Client: Which surface of the ribonuclease VapC does this minibinder cover?

The target sequence is MIIYVDTSVLVTLIKRESTTDPVIAYLDDLTEDQHPLVAGQLVETEMRRVANRFGIDQMAVLPVLERINVVDHTPVDFRQAGLMQSRELGTLDALHLATALRTQASALLTFDTRLERYCVMLGLPVLDVHRPRTRPNLGAYAH

The starting binder is MKIERSRVTLKSGQTFLVTIARYDDGSIGVFAKNLNTQEFYLAEFDPEDAELKMREFVKAVLAAN

Predicted starting complex, target first:
Amino acid sequence: MIIYVDTSVLVTLIKRESTTDPVIAYLDDLTEDQHPLVAGQLVETEMRRVANRFGIDQMAVLPVLERINVVDHTPVDFRQAGLMQSRELGTLDALHLATALRTQASALLTFDTRLERYCVMLGLPVLDVHRPRTRPNLGAYAH
Amino acid sequence: MKIERSRVTLKSGQTFLVTIARYDDGSIGVFAKNLNTQEFYLAEFDPEDAELKMREFVKAVLAAN
């Protein structure tokens, strides 16, 4: 199963929050079950900007990137993101969604409720890090 | 929210999967994916004239292919 992870989840690994430990456990569980974690390279840009904003050492980003398979955003992704006539989806989230769709992700892992709204419309499952030991069965019910 | 999905096959032989989401506030979301090229089109319409705008959007997408 391919699971696209956005910056709202990954950033909790460099700026500790109440969700940090549940996120770590959930990502470790997915990796142990051999579910590829995927994100477009924009997540590195976003996380480094967060680190700058909060005075966090840039070296904290590297271990987070090592947990995931970082993929390029392609010219098609940029075009598709630009063509979206969405009410609430900003440019960066549109690019994440376009990349997730192109890579045929089976699910998204996000805390962004605006992105979650579009996932529901598309029938793309959104995983909940607070559901202990849940194995995703995403391919059978995605569409 | 109420979701409907349908397949539309064009004269070219290309097939679209069209998803229409009607929200409780009267807004409408549309997702049209060309299953042959993987290109997709997404739009949302505020409640004012949402049904008409949605139909025009779908018509325009299908006509362009």

Consultant: It covers a hydrophobic patch formed by the target's Met84, Leu101, Tyr118, Met121 and Leu122, bordered by Arg87 and Arg117. The binder lays its sheet across it, and its fourth strand pairs with the backbone of target Gln85. Every structure and binding effect here comes from calculation, not experiment.

Client: What does Y23F+L42P+N65H do in the first round?

Consultant: It is predicted to be deleterious, and no reliable complex emerges. Binder Leu42, on strand 4, lies against target Met84, Tyr118 and Met121 and shares a backbone hydrogen bond with Gln85. Proline lacks an amide hydrogen and distorts strands, making it the likeliest culprit of the three.

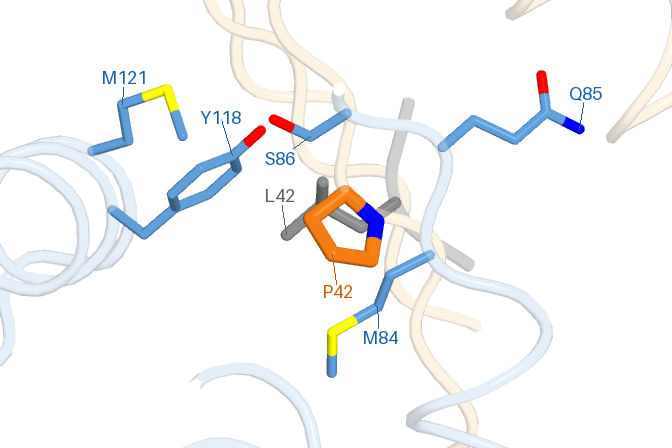
L42P beside target Met84, Gln85 and Tyr118, with the old side chain gray, the new one orange and target residues blue. In every panel, a dashed line is a polar contact in that particular model; only those that persist from model to model count as bonds in the text.

Client: And E39R+L42F+E44K?

Consultant: The calculation strongly disfavors it and cannot place the binder with confidence. All three mutations sit on strand 4, where Glu44 normally forms a salt bridge with target Arg117 and a hydrogen bond with Tyr118. Lysine may be repelled by the nearby arginines, and phenylalanine may overfill Leu42's space.

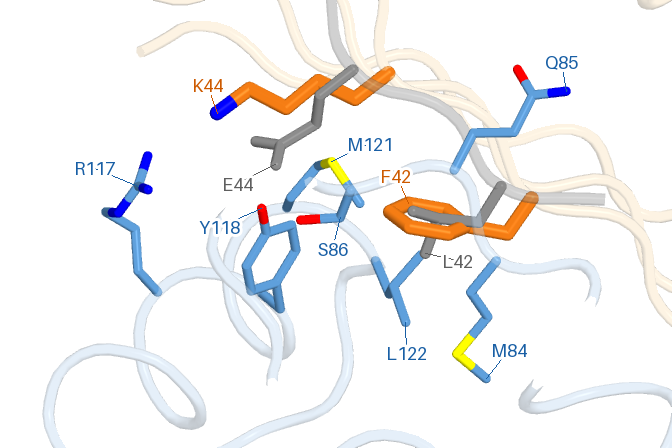
L42F+E44K near target Met84, Arg117 and Tyr118.

Client: What about E44F+F57L?

Consultant: That pair is predicted to be neutral. Binder Phe44 gives up glutamate's salt bridge but keeps the backbone bond to target Gln85 and rests against Arg117 and Tyr118. Binder Asp25 now pairs with Arg117, which may compensate. On the binder's helix, Leu57 only grazes Gln85, where phenylalanine made fuller contact.

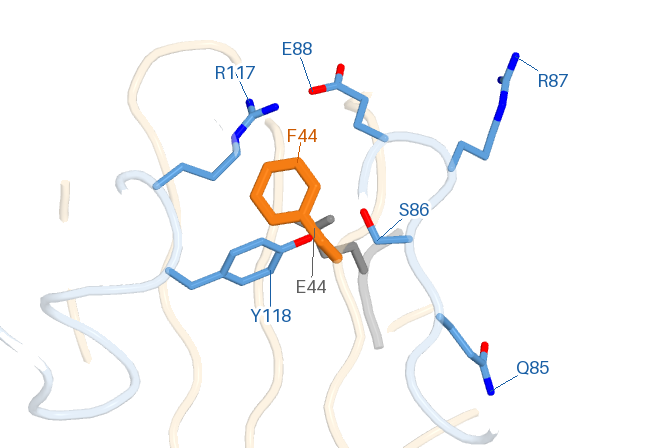
E44F among target Gln85, Arg117 and Tyr118.

Client: How does A21E+E44D fare?

Consultant: It is heavily disfavored, with no dependable binding mode. Binder Ala21, on strand 2, faces target Met121, so glutamate probably pushes a charge against a nonpolar surface. Aspartate at 44 keeps the charge but may be too short to reach target Tyr118.

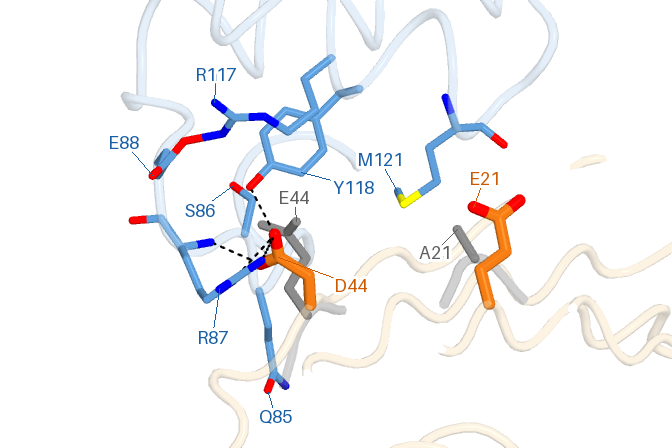
A21E+E44D with target Arg117, Tyr118 and Met121.

Client: What comes of M1A+R5Y?

Consultant: The prediction is essentially unchanged. Alanine at the binder's N-terminus loses methionine's contact with target Val120, and Tyr5, on strand 1, drops arginine's hydrogen bond to the Met121 backbone. Gains elsewhere may offset this, including binder Ile3 taking over the Val120 contact.

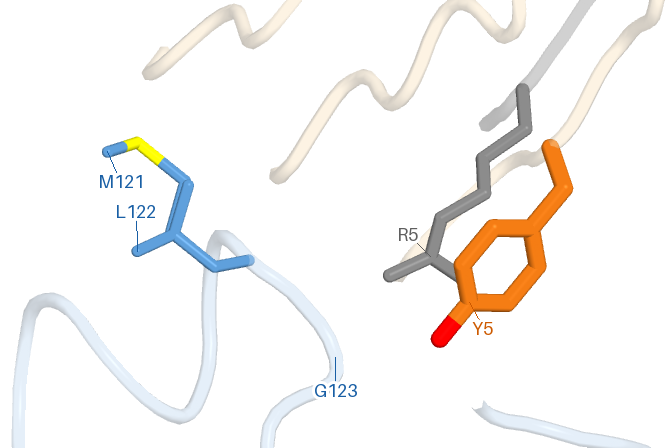
R5Y beside target Met121, Leu122 and Gly123.

Client: And K11E+Y23W+D49G?

Consultant: Neutral in the calculation, so the starting design is still the current lead. Tryptophan at 23, on strand 2, leans on target Arg117 as tyrosine does. Binder loop positions 11 and 49 make no lasting target contact before or after.

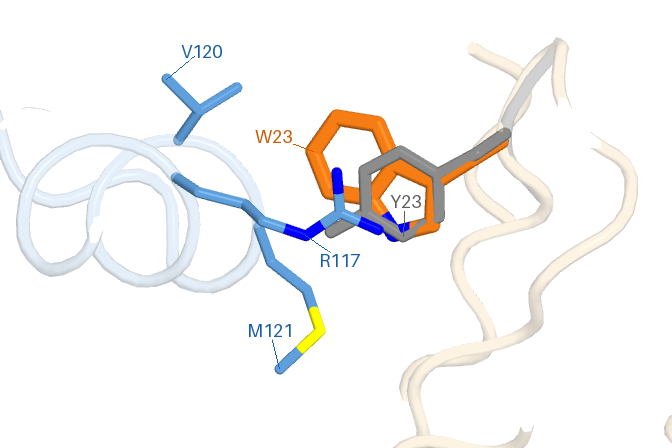
Y23W near target Arg117, Val120 and Met121.

Client: What happens with M1E+A32M+K33R?

Consultant: It is favored by the calculation and becomes the current lead. On strand 3, Arg33 hydrogen-bonds to the backbone of target Leu101, whereas lysine had no steady partner. Binder Met32 stays out of the interface, and Glu1 retains little contact with target Val120. Arginine's long reach and multiple donors plausibly explain the gain, though its effect is not isolated.

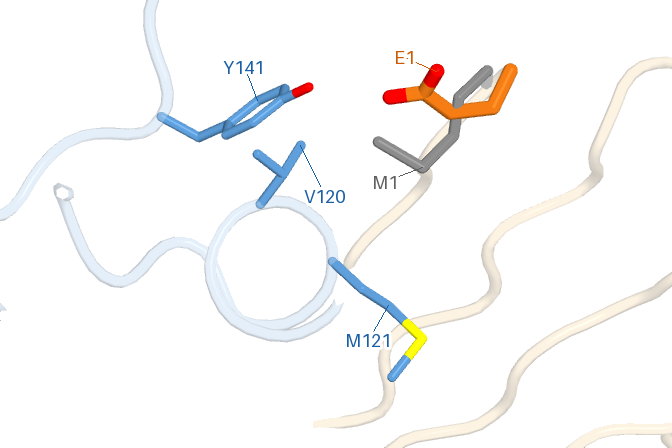
M1E with target Val120, Met121 and Tyr141.

Client: Building on that, what does Y23F+F31Y do?

Consultant: It is predicted to be neutral and is not kept. On strand 3, Phe31 contacts target Leu101 and Leu122, while tyrosine meets Met121, Leu122 and His143. Binder Phe23 sits more closely against target Arg117 and Met121, but binder Arg5 and Ala21 lose their Met121 contacts, so the changes may cancel.

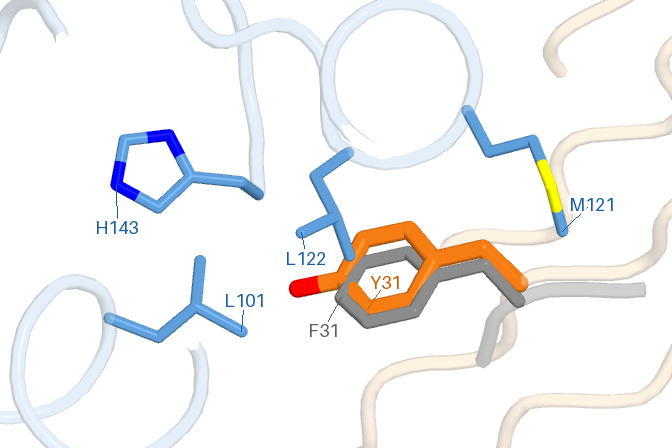
F31Y among target Leu101, Met121, Leu122 and His143.

Client: How about E1Q+E39L?

Consultant: This round is predicted to be beneficial, and both mutations join the current lead. Leu39, on strand 4, settles against target Gln80, which glutamate only brushed. Binder position 1 stays at the fringe of target Val120 either way, so the added packing at 39 is the likelier cause.

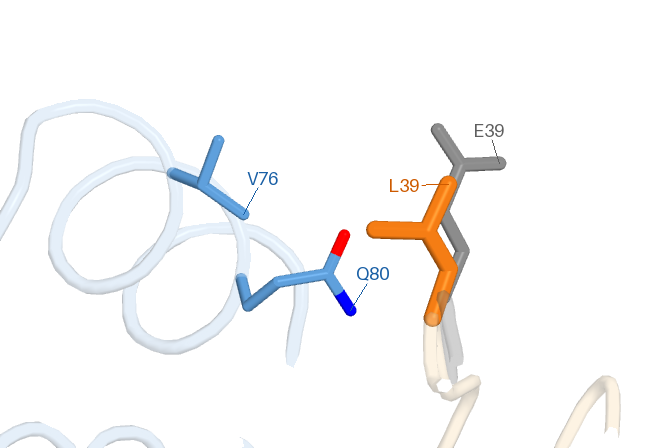
E39L beside target Val76 and Gln80.

Client: What does F31H+R33K give?

Consultant: A large predicted loss, with no trustworthy arrangement of the two chains. Histidine puts a smaller, more polar ring where binder Phe31 meets target Leu101 and Leu122, and lysine probably forfeits Arg33's bond to the target backbone. Either could contribute.

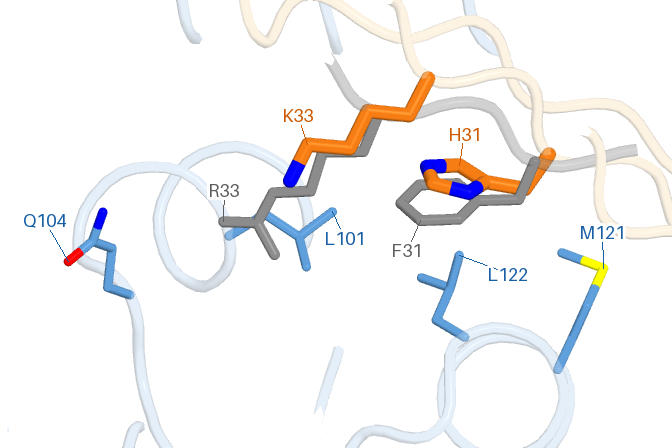
F31H+R33K near target Leu101, Gln104 and Leu122.

Client: And Y23E+F31W+R33Q?

Consultant: Strongly disfavored too, and the binder's placement is again uncertain. Tryptophan may be too bulky for Phe31's site, glutamine may fall short of the target Leu101 backbone, and binder Glu23 brings a charge near target Met121. Their effects cannot be separated.

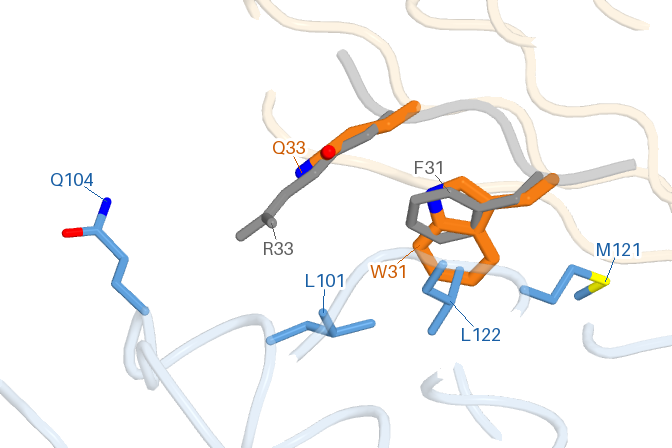
F31W+R33Q with target Leu101, Met121 and Leu122.

Client: Where does R33N+L39Y land?

Consultant: It is predicted to be deleterious. Binder Tyr39 keeps the contact with target Gln80 and adds a hydrogen bond to it, but the short Asn33 no longer reaches target Leu101. That suggests losing arginine costs more than any benefit from tyrosine.

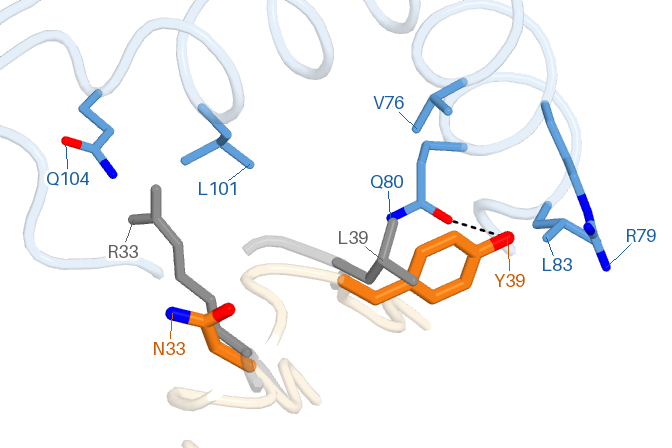
R33N+L39Y near target Val76, Gln80 and Leu101.

Client: What about F40L+L42K?

Consultant: The calculation disfavors it sharply and finds no convincing complex. These strand 4 residues cover the heart of the patch: Phe40 touches target Met84, Ala98 and Leu101, and Leu42 touches Tyr118 and Met121. Leucine probably underfills the first site, while lysine would bury a charge in the second.

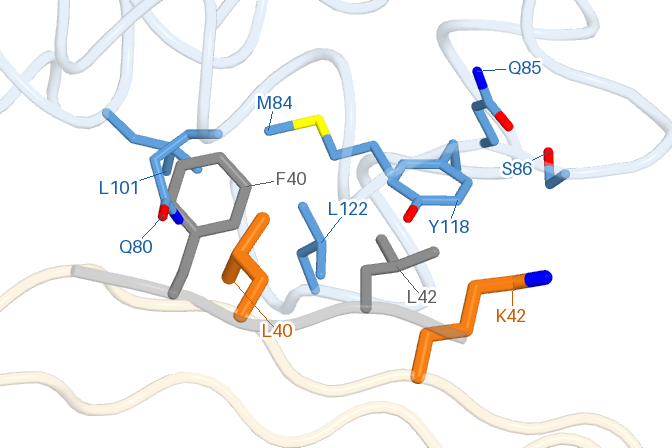
F40L+L42K among target Met84, Leu101 and Tyr118.

Client: How does T19Q+S27Q+R33W compare?

Consultant: It is disfavored by the calculation. Gln19, on strand 2, gains hydrogen bonds to the backbone of target Met121 and Leu122, and Gln27, on strand 3, bonds to Arg117. However, binder Trp33 makes no steady contact, and binder Arg5 loses its bond to Met121. The new polar contacts apparently do not cover those losses.

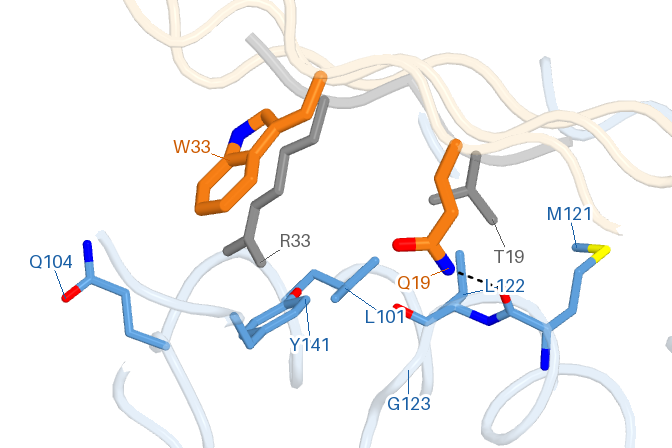
T19Q+R33W with target Leu101, Met121 and Leu122.

Client: What is the effect of Q1E+A21V?

Consultant: It is predicted to be strongly beneficial and becomes the current lead. Binder Glu1 forms a salt bridge with target Arg117, which glutamine cannot do. Val21 itself only skims target Arg117 and Met121, but other binder residues adjust: Thr19 bonds to the Met121 backbone, Phe31 trades Leu101 for Tyr118 and Met121, and Arg33 bonds to the backbone of Leu122 and Gly123 instead of Leu101. An earlier lead had Glu1 without that salt bridge, so valine may help reseat the sheet, but neither mutation earns sole credit.

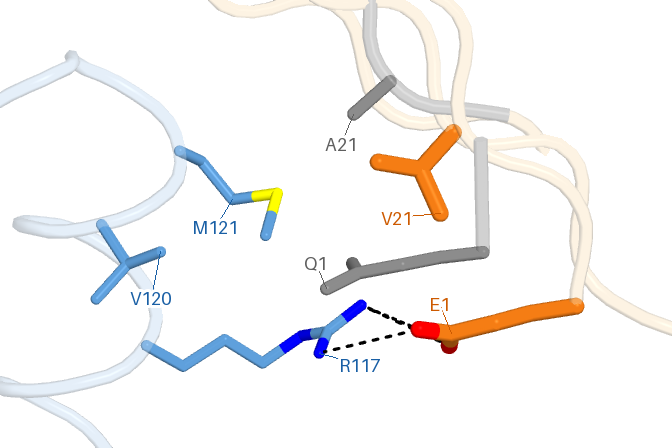
Q1E+A21V beside target Arg117, Val120 and Met121.

Client: And L39V+E44S?

Consultant: Strongly disfavored, with no well-defined complex predicted. Serine is probably too small to lie against target Arg87 and Tyr118 as binder Glu44 does, and valine may reach target Gln80 less well than leucine.

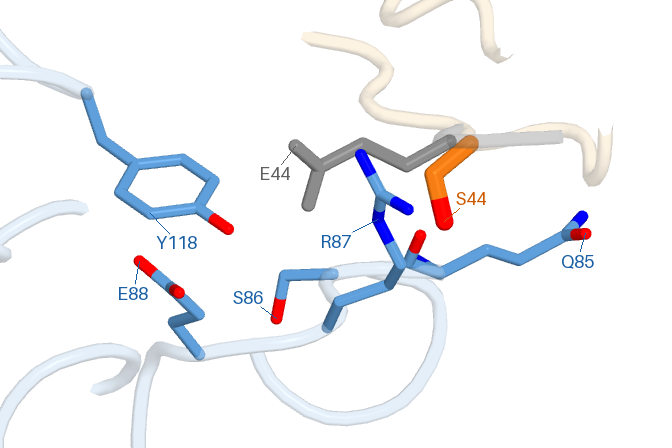
E44S laid onto the earlier design's pose, near target Gln85, Arg87 and Tyr118.

Client: What does R33K+L39E do?

Consultant: It is predicted to be highly deleterious. Binder Lys33 loses arginine's packing against target Leu101 and Leu122 along with its backbone bonds, and Glu39 hardly meets target Gln80. Binder Glu1 and Thr19 also lose their partners. Both mutations restore starting residues, which supports the idea that Arg33, Leu39 or both contribute to the earlier gains.

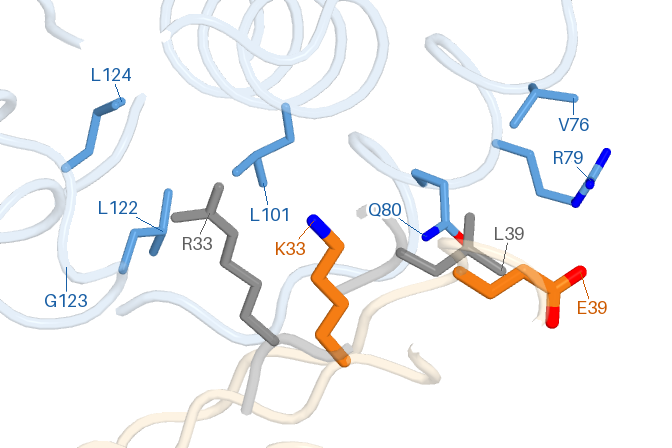
R33K+L39E with target Gln80, Leu101, Leu122 and Gly123.

Client: Which design comes out best overall?

Consultant: The one from the Q1E+A21V round, which the calculation favors over the start by a wide margin. It carries M1E+A21V+A32M+K33R+E39L.

Its sequence is EKIERSRVTLKSGQTFLVTIVRYDDGSIGVFMRNLNTQLFYLAEFDPEDAELKMREFVKAVLAAN

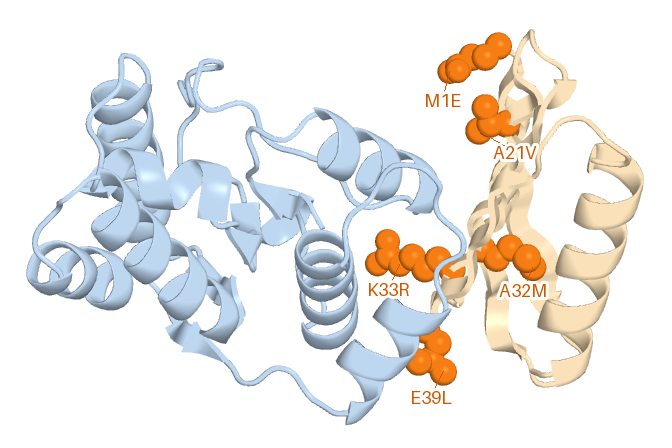
The whole final complex, with the target pale blue, the binder pale orange and side chains that differ from the start as orange spheres.

Client: So what does this target want from a binder?

Consultant: The predictions favor a strand whose backbone bonds to target Gln80 and Gln85, with binder Phe40, Leu42 and neighboring Phe31 covering the hydrophobic patch. Tyrosine appears tolerated at 31. Position 44 seems to need enough reach to meet target Tyr118 without a positive charge, as glutamate and phenylalanine both provide.

Around that core, they favor arginine at 33 to engage the target backbone, leucine at 39 against target Gln80, and valine at 21 together with a glutamate at 1 that pairs with target Arg117. Binder position 23 accepts different aromatic rings.

The designs they disfavor carry proline, lysine or phenylalanine at 42, leucine at 40, histidine or tryptophan at 31, glutamate at 21, a short or positive side chain at 44, or a replacement for Arg33. Each of those mutations comes with others, so the individual warnings remain inferences.